# Tuning a minibinder against ribokinase

The starting design is a 79-residue minibinder that lays a helix and a strand against ribokinase from Comamonadaceae.

Target sequence, possibly a single domain of the enzyme: MSPTFSSRPAAPRIVVLGSLNMDLVLRVPHAPAAGETLLGRSFATIPGGKGANQAVSCAREGAQVRMIGCVGDDDHGRALRQALERDGIDTGALRTDAAEPTGTALIMVEDSGQNRIVMIAGANAGVDLDAADLRTRLEGVAFLVTQFETPMAQVERAIAVAHEAGCKVLLNPSPVQAIAEPLWPKIDTLVVNEIEARKVSVAQIALAWLLHQPVVTSVIIGAKRVDQLDDNIAATA

Starting binder: MRLRIGPGGRLEIDDDDDDDDDDRDLLLAAIMVIADDFEDADVTAKLVEETPDFRIYEVTIKDEKTGEIEIFIVILFRR

Predicted structure:
Amino acid sequence: MSPTFSSRPAAPRIVVLGSLNMDLVLRVPHAPAAGETLLGRSFATIPGGKGANQAVSCAREGAQVRMIGCVGDDDHGRALRQALERDGIDTGALRTDAAEPTGTALIMVEDSGQNRIVMIAGANAGVDLDAADLRTRLEGVAFLVTQFETPMAQVERAIAVAHEAGCKVLLNPSPVQAIAEPLWPKIDTLVVNEIEARKVSVAQIALAWLLHQPVVTSVIIGAKRVDQLDDNIAATA
Amino acid sequence: MRLRIGPGGRLEIDDDDDDDDDDRDLLLAAIMVIADDFEDADVTAKLVEETPDFRIYEVTIKDEKTGEIEIFIVILFRR
């Protein structure tokens, strides 16, 4: 059965700004100790990166998706671009960096089920947006979707341009980093990952948001609830 | 709100008593973004907090085949 958006009057247009990685997945008995050489069980390369994964998810649900990001001039970058194109994603704004390799994630999956991950940003660190070009690409776009796996200054620029253009902003603030105060009024939807949802009170998330509203922040700081919020905010800073 | 991810990954809405179409579109976009890897899953979006400035939903996705449950917090800001 085809994705649900193809049966609606108009499929939403979505722009995703984010990372692309080739995930290098090793299955091992255990992580090697210092100086140890061991035999792994298997190796696989899997397209990944939060940006690319979210773009693919939206496209498979029937949205019209454009990916903004950066890959290297290498086999991984070409494979990642082709994978997006196979899902019908517009890669015209996906840049190729001549100097940096495509981002990678080395993932060790132990027999115990534990994962150990090393990330190399590579070309993802080279994302560099032109505001006028981005403004053009956001015309008629319902949602800008972004995360914290590309340079923060570029994420902030994209959010600002989308907000000015009337494009809704969906932010997945992962990996955990502080959200700069000027960004909060520009975010329409915030999505918090599974781990945080299991460990953090919903009330604490709401109070963190209220602390970034100037008039409300003055009222809250006058009360004795700042210590609880500081613990959660410090974890994200 | 209740939704289902049906055969082939299609989102289907079962509950429609909310008159605010903007909140509904934002919530659906959030679910679409986080629902990768699910086919044949039940999705429940439950409003757990509401103020004039924001609404907070707990979104639960239960894979019908594996029984795996994923929980997300989605915050919709009102401007």
């Amino acid at each position: 059965m085809s994705p649900t958006f193809s049966s609606r009057p108009a499929a939403p247009r979505i722009v995703v700004l984010g990372s692309l990685n080739m995930d290098l997945v090793l299955r091992v008995p255990h992580a090697p100790a210092a100086g140890e050489t061991l035999l792994g069980r298997s190796f696989a390369t899997i397209p990944g990166g939060k940006g690319a994964n979210q773009a693919v998810s939206c496209a498979r649900e029937g949205a019209q998706v454009r990916m903004i990001g950066c890959v290297g001039d290498d086999d991984h970058g070409r494979a990642l671009r082709q994978a997006l194109e196979r899902d019908g994603i517009d890669t015209g704004a996906l840049r190729t960096d001549a100097a940096e390799p495509t981002g990678t994630a080395l993932i060790m999956v132990e027999d115990s089920g534990q994962n150990r991950i090393v990330m190399i940003a590579g070309a993802n660190a080279g994302v560099d947006l032109d505001a006028a070009d981005l403004r053009t690409r956001l015309e008629g776009v319902a949602f800008l979707v972004t995360q914290f796996e590309t340079p923060m200054a570029q994420v902030e620029r994209a959010i600002a341009v989308a907000h000015e253009a009337g494009c809704k902003v969906l932010l997945n603030p992962s990996p955990v980093q502080a959200i700069a105060e000027p960004l909060w009024p520009k975010i329409d939807t915030l999505v918090v990952n599974e781990i945080e949802a299991r460990k953090v009170s919903v009330a604490q998330i709401a109070l963190a948001w209220l602390l970034h509203q100037p008039v409300v922040t003055s009222v809250i700081i006058g009360a004795k609830r700042v210590d609880q919020l500081d613990d959660n905010i410090a974890a994200t800073a | 709100m209740r939704l289902r991810i049906g055969p082939g990954g299609r989102l289907e809405i079962d509950d429609d008593d909310d008159d605010d179409d903007d909140d509904r579109d934002l919530l659906l976009a959030a679910i679409m973004v986080i629902a990768d890897d699910f086919e044949d899953a039940d999705v429940t979006a439950k409003l757990v907090e509401e103020t004039p400035d924001f609404r907070i939903y707990e979104v639960t996705i239960k894979d019908e085949k594996t029984g795996e449950i994923e929980i997300f917090i989605v915050i919709l800001f009102r401007r």

On the binder's helix, Leu26 and Ala29 rest against the target's Phe143, Met32 meets its Ser57, Cys58 and Glu61, and Val33 reaches its Gln54, Val145 and Leu170. On the binder's fifth strand, Ile73, Ile75 and Phe77 form backbone hydrogen bonds with target Val192, Leu190 and Asp188.

Structures and outcomes here are all computed, so any change in binding is a prediction rather than a measurement. Each variant mutates the current lead, the best binder so far, and replaces it only if favored.

## The helix and the strand pairing

What happens when A29W is combined with F77T?

Result: The calculation is indifferent. Trp29 reaches beyond target Phe143 to a largely hydrophobic patch including Phe5, Pro12 and Ile14. Thr77 keeps the backbone pairing but loses the ring's contacts with target Trp184 and Ile187, meeting Asp188 and Trp209 instead. A gain may be cancelling a loss.

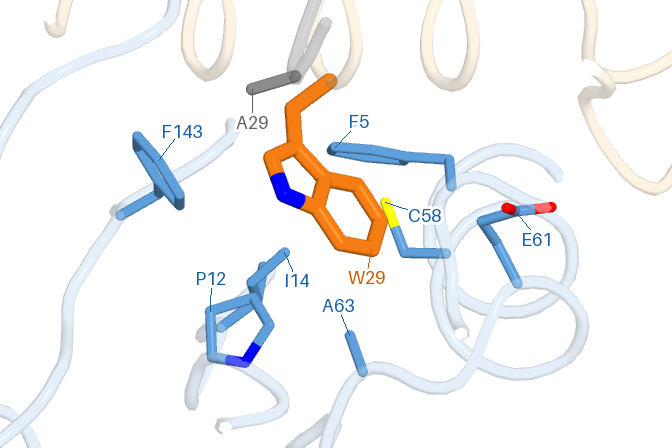
A29W, with the old side chain gray, the new one orange and target residues, including Phe5, Ile14 and Phe143, blue. These views use one predicted model apiece and draw its polar contacts as dashes; the text goes by what most predictions agree on, which may be fewer bonds.

How does D36Q fare alongside R79Y?

Result: Neither favored nor disfavored. Gln36 fits closer to target Asn53 and hydrogen-bonds to the backbone of Gln54. At the binder's tip, Tyr79 trades arginine's hydrogen bond to the target's Pro185 backbone for contact with Trp209.

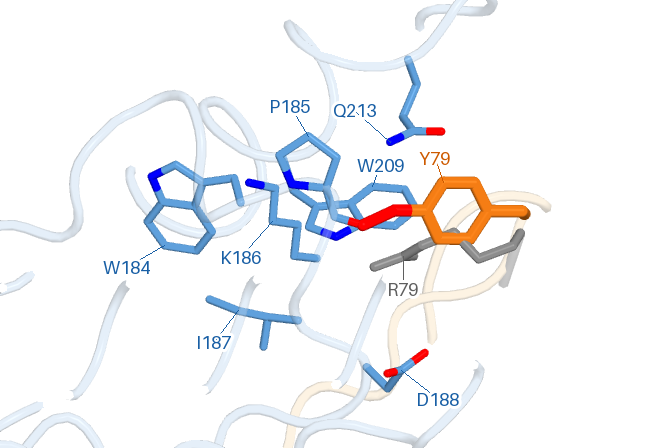
R79Y, with target residues including Trp184, Pro185 and Trp209.

What about M32N with F72Y?

Result: The calculation disfavors this variant. Asn32 still touches target Glu61 but loses methionine's contact with Cys58 and the backbone hydrogen bond to Ser57. Tyr72 stays against target Asn193 and adds Val192. A short polar amide may suit methionine's site poorly, though neither mutation is tested alone.

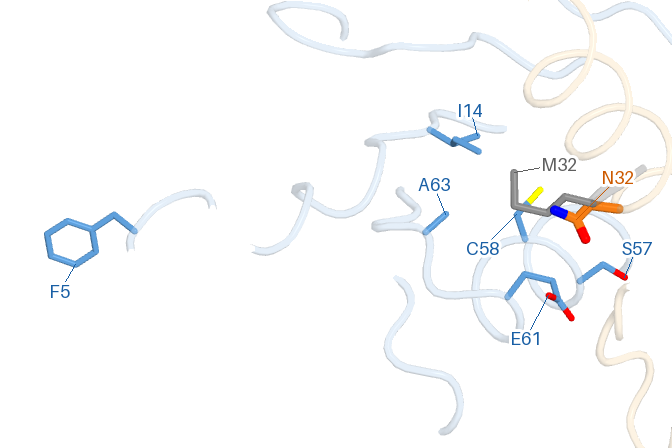
M32N amid target Phe5, Ser57, Cys58 and Glu61.

What does R79H do alone?

Result: It is favored by the calculation and becomes the current lead. Like arginine, His79 lies against target Pro185 and hydrogen-bonds to its backbone, but it also bonds to the backbone of Ile187. A compact ring with hydrogen-bonding nitrogens plausibly fits this loop better than the longer arginine or tyrosine.

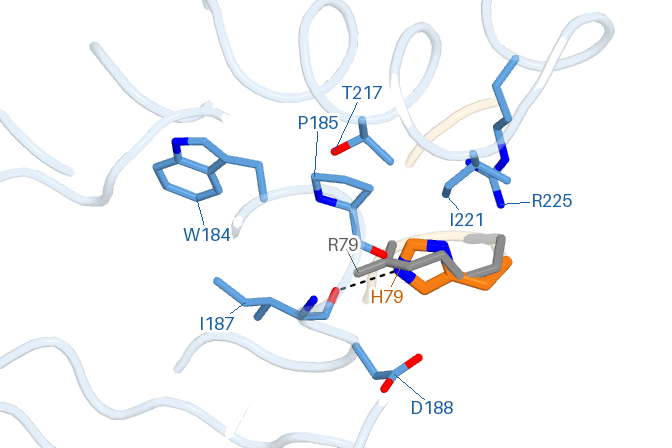
R79H beside target Trp184, Pro185 and Ile187.

Do G9F and D36L make a difference?

Result: Predicted binding stays level. Phe9 only grazes target Arg8, much as glycine grazes Glu61. Leu36 adds contact with target Asn53 and Ser57 while keeping the backbone hydrogen bond to Ser57. These polar neighbors may offer little reward for hydrophobic bulk.

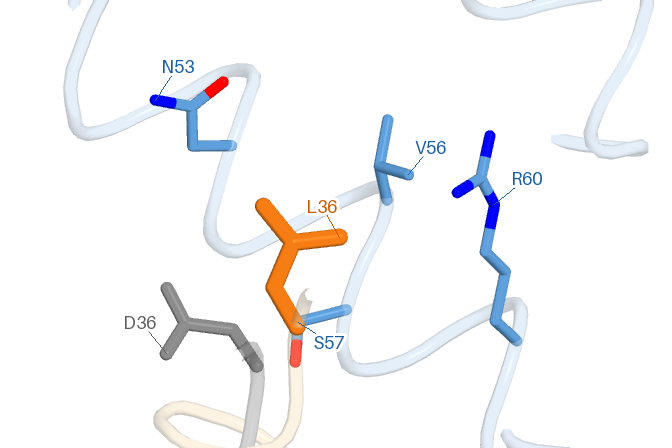
D36L near target Asn53, Val56, Ser57 and Arg60.

Where does pairing L11Q with D53Q take the design?

Result: The calculation has no preference. Gln11 gives up leucine's contact and backbone hydrogen bond with target Glu61 and meets Thr4. Binder position 53, previously without a lasting partner, now reaches target Trp209 and Gln213, so contact is redistributed.

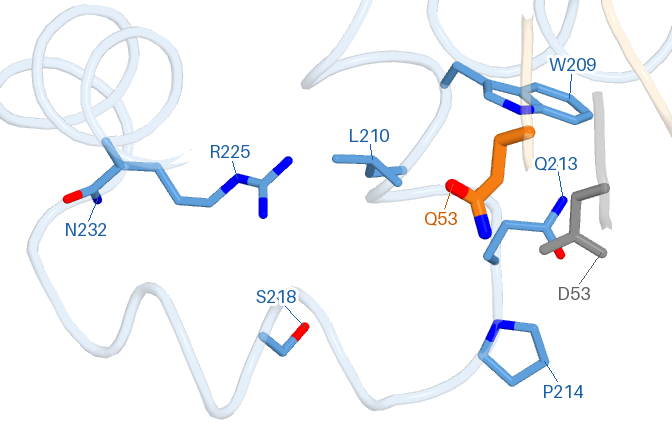
D53Q with target Trp209, Leu210 and Gln213.

What follows from D40L plus F77S?

Result: This pair is strongly disfavored. Binder position 40 stays off the target. Ser77 keeps the backbone bond to target Asp188 and touches Trp209, but loses phenylalanine's contacts with Trp184, Ile187 and Gln213. Losing the ring is a likely cost, which Trp29 may have offset in the Thr77 variant, although Leu40 could also affect the binder's fold.

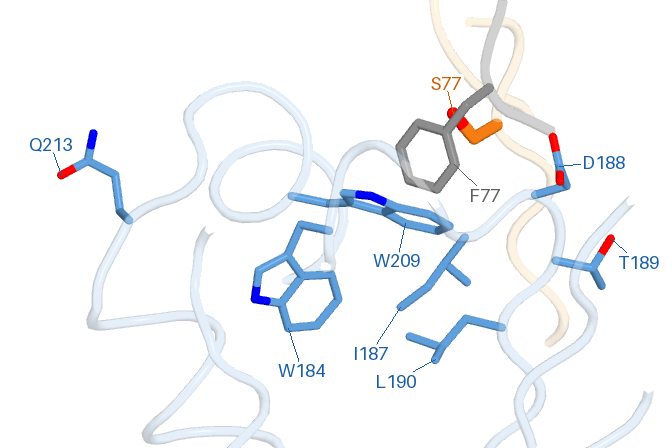
F77S among target Trp184, Ile187, Asp188 and Trp209.

How does the design respond to G9H and A30I?

Result: The calculation calls it even. The binder adopts a different pose, in which His9 loses glycine's faint contact with target Glu61, and Ile30 loses alanine's with target Leu170, Thr189 and Val191. Larger side chains do not necessarily make more interface.

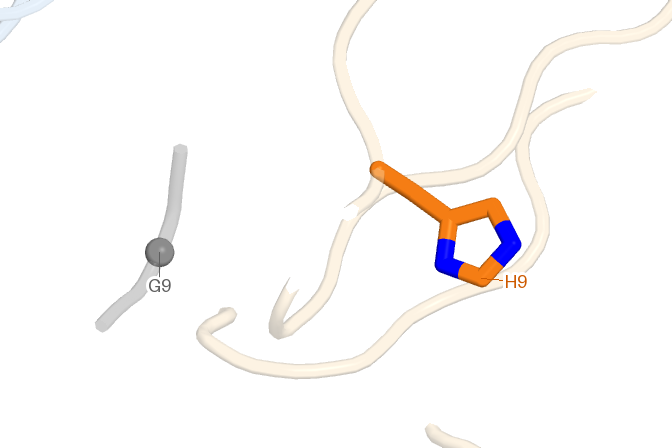
G9H, with the old binder overlaid on the new pose and no target residue near enough to draw.

Does I34V matter?

Result: Not appreciably, by the calculation. In the current lead, Ile34 only brushes target Val191, and valine, one carbon smaller, brushes Val191 and Ser57. There seems to be little packing to lose.

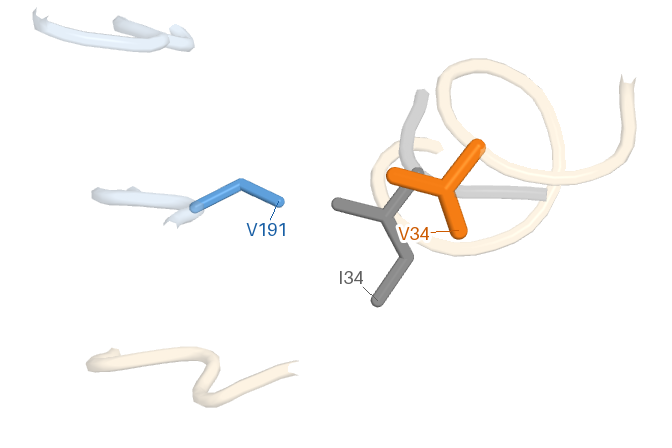
I34V next to target Val191.

And F72Q on its own?

Result: The prediction is essentially unchanged. Gln72 preserves phenylalanine's contact with target Asn193 and adds a hydrogen bond to its backbone. This end of the binder's strand apparently does not need an aromatic ring.

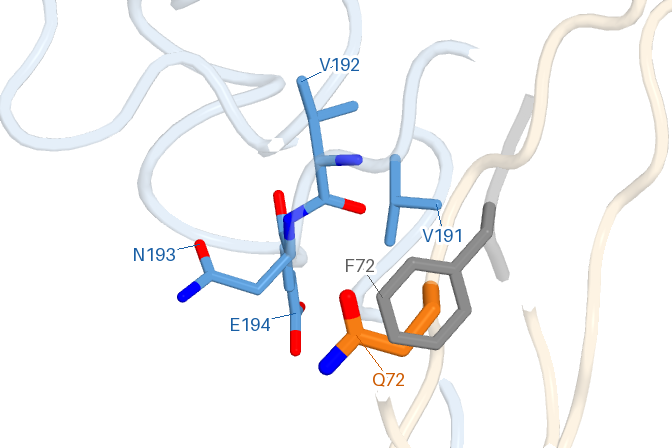
F72Q alongside target Val192, Asn193 and Glu194.

## The helix ends and their surroundings

What is the effect of E12D with L26A?

Result: The variant ties with the current lead. Binder position 12 has no lasting target contact either way. Ala26 retains only a trace of leucine's contact with target Phe143, suggesting that this hydrophobic contact contributes little.

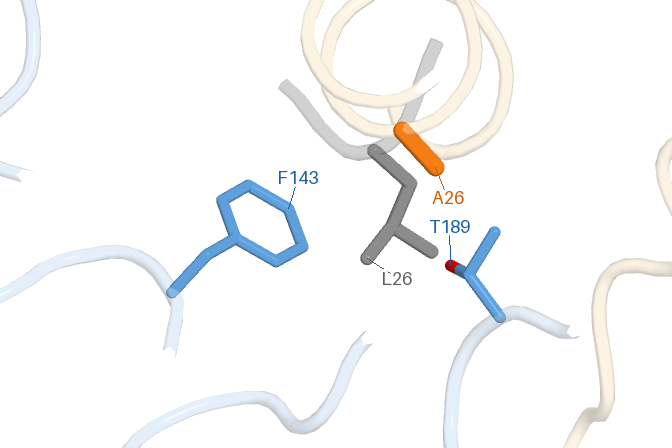
L26A near target Phe143 and Thr189.

How do D36S and F72Y behave together?

Result: The calculation favors them, and both enter the current lead. Ser36 exchanges a backbone hydrogen bond to target Ser57 for contact with Asn53 and Gln54, while Tyr72 again adds target Val192. As the pose shifts, binder Asp25 forms a salt bridge with target Arg8. A small, uncharged residue may sit more easily against the target helix, but the credit cannot be divided: Tyr72's other appearance is in the disfavored pairing with M32N.

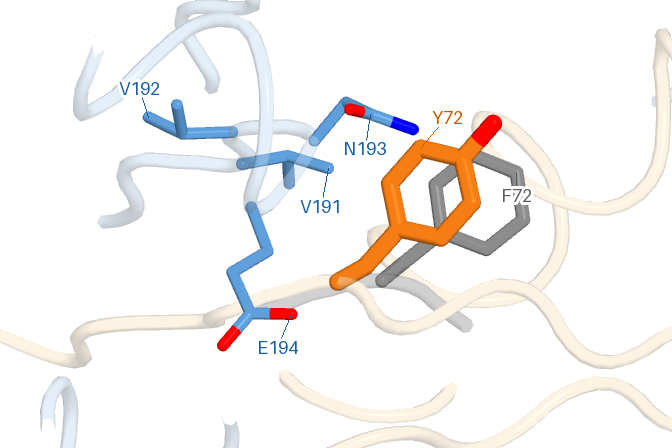
F72Y beside target Val191, Val192, Asn193 and Glu194.

## The second strand and the Glu61 patch

What do L11I and E49K bring?

Result: No real change in predicted binding. Ile11 reproduces leucine's contact and backbone hydrogen bond with target Glu61, as a similar side chain might. The charge reversal at binder position 49 lies outside the interface.

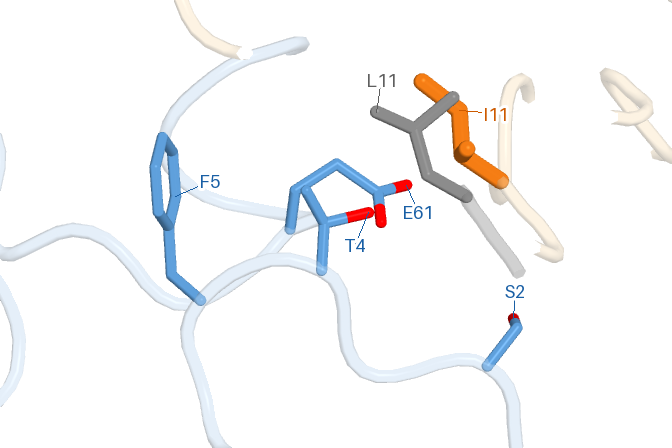
L11I with target Ser2, Thr4, Phe5 and Glu61.

How does I13L play out with E49R?

Result: The calculation treats the pair as neutral. Leu13 loses a backbone hydrogen bond to target Ser2 and merely skims Thr4, while binder Arg49 finds no steady partner. A bond so near the target's chain end may be worth little.

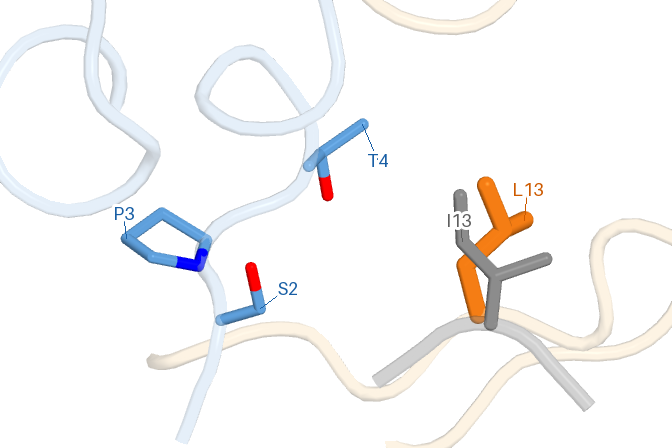
I13L by target Ser2, Pro3 and Thr4.

What happens with M32A alone?

Result: It comes out on a par with the current lead. Ala32 loses contact with target Phe5 and Glu61 but keeps Cys58 and the backbone bond to Ser57. Those are the interactions missing from the disfavored Asn32 variant, so they may matter more than side-chain length.

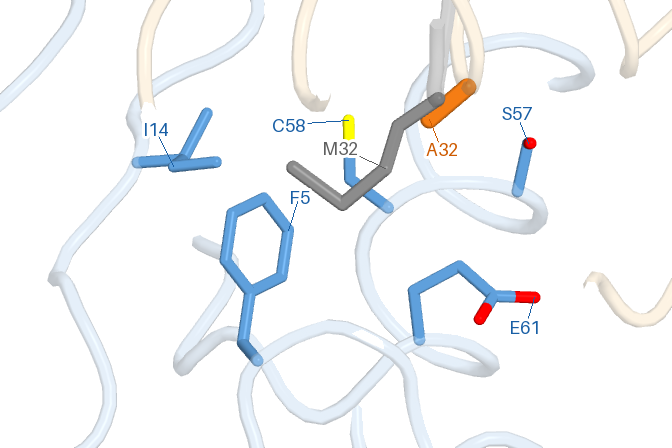
M32A among target Phe5, Ser57, Cys58 and Glu61.

## The charged rim

What comes of G8D together with L26D?

Result: This variant is favored and takes over as the current lead. Asp8 makes a backbone hydrogen bond to target Arg60, which glycine hardly reaches. Asp26 leaves target Phe143 but stays against Lys168, now with a salt bridge. Acids near these basic residues offer a plausible explanation, though either mutation could carry the gain.

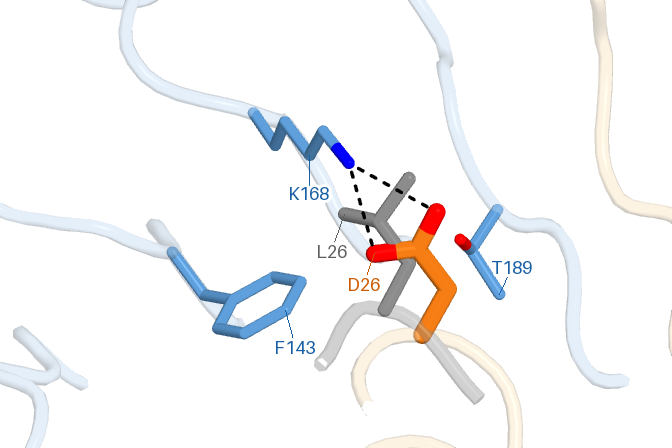
L26D with target Phe143, Lys168 and Thr189.

Do D25G and S36A move the prediction?

Result: It holds steady. Gly25 gives up the salt bridge to target Arg8, while Ala36 keeps serine's contacts with target Asn53 and Gln54. Unless the effects offset each other, neither that bridge nor the serine hydroxyl appears essential.

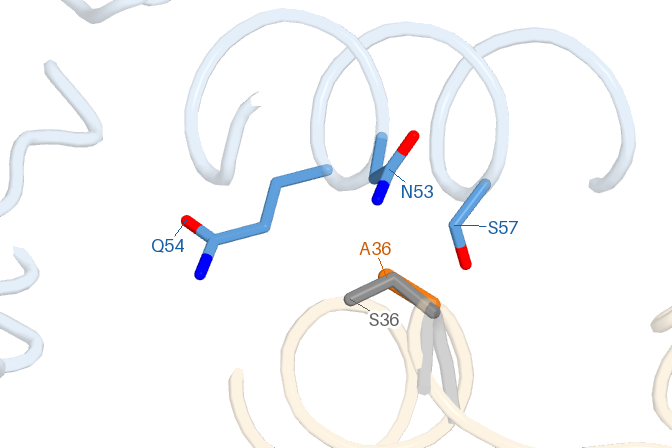
S36A beside target Asn53, Gln54 and Ser57.

What does A30L do in combination with I73K?

Result: The calculation strongly disfavors the combination. Leu30 loses alanine's light contact with target Leu170, Thr189 and Val191. Lys73 keeps the backbone pairing with target Val192 and gains a salt bridge to Glu194. Elsewhere, however, binder Asp8, Arg10 and Leu11 lose interactions with target Arg60 and Glu61. Those losses may outweigh the new bridge, but the contacts do not show which mutation causes them.

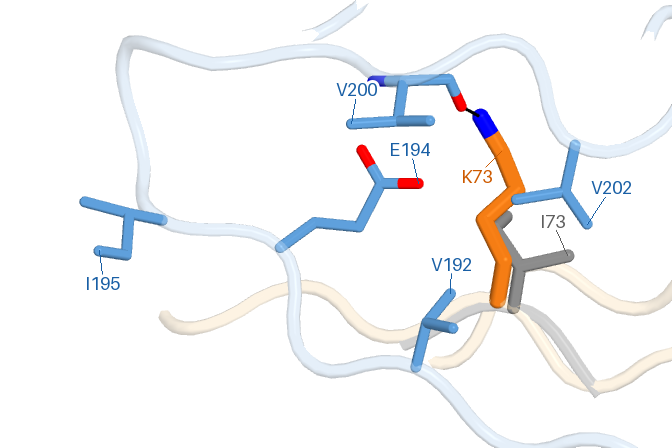
I73K near target Val192, Glu194 and Val202.

## The whole interface

The best design is the variant that adds G8D and L26D to R79H, D36S and F72Y. The calculation strongly favors it over the start and models its interface with confidence.

Final binder: MRLRIGPDGRLEIDDDDDDDDDDRDDLLAAIMVIASDFEDADVTAKLVEETPDFRIYEVTIKDEKTGEIEIYIVILFRH

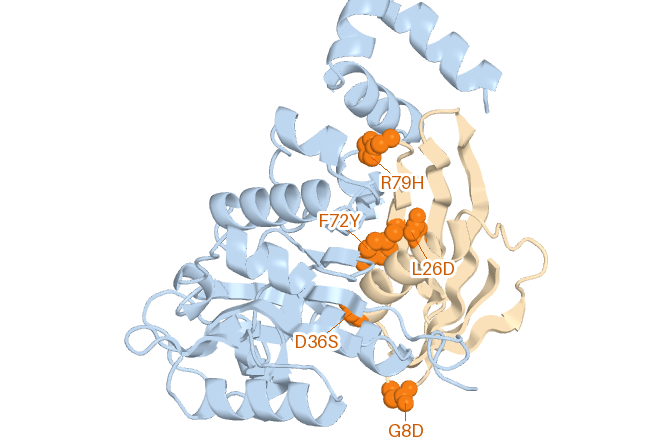
The final complex, with the target pale blue, the binder pale orange and side chains that differ from the start as orange spheres.

The predictions favor a binder whose strand pairs with the target's through positions 73, 75 and 77. They favor keeping Phe77 against target Trp184 and Ile187, and ending with His79, a compact hydrogen-bonding partner for the neighboring target loop. Binder position 72 is more permissive: tyrosine is retained, and glutamine does as well as phenylalanine.

On the helix, the favored design keeps hydrophobic Val33 against target Leu170. Binder position 32 accepts methionine or alanine, both holding target Ser57 and Cys58, and position 36 suits a small serine or alanine. At the rim, the predictions favor aspartates at binder positions 8 and 26, tested as a pair, facing target Arg60 and Lys168.

The combinations to avoid are M32N with F72Y and, especially, D40L with F77S and A30L with I73K. Extra bulk at binder positions 9 and 36 brings no predicted benefit in the pairs tried, and a new salt bridge is no assurance of a gain when existing contacts are lost.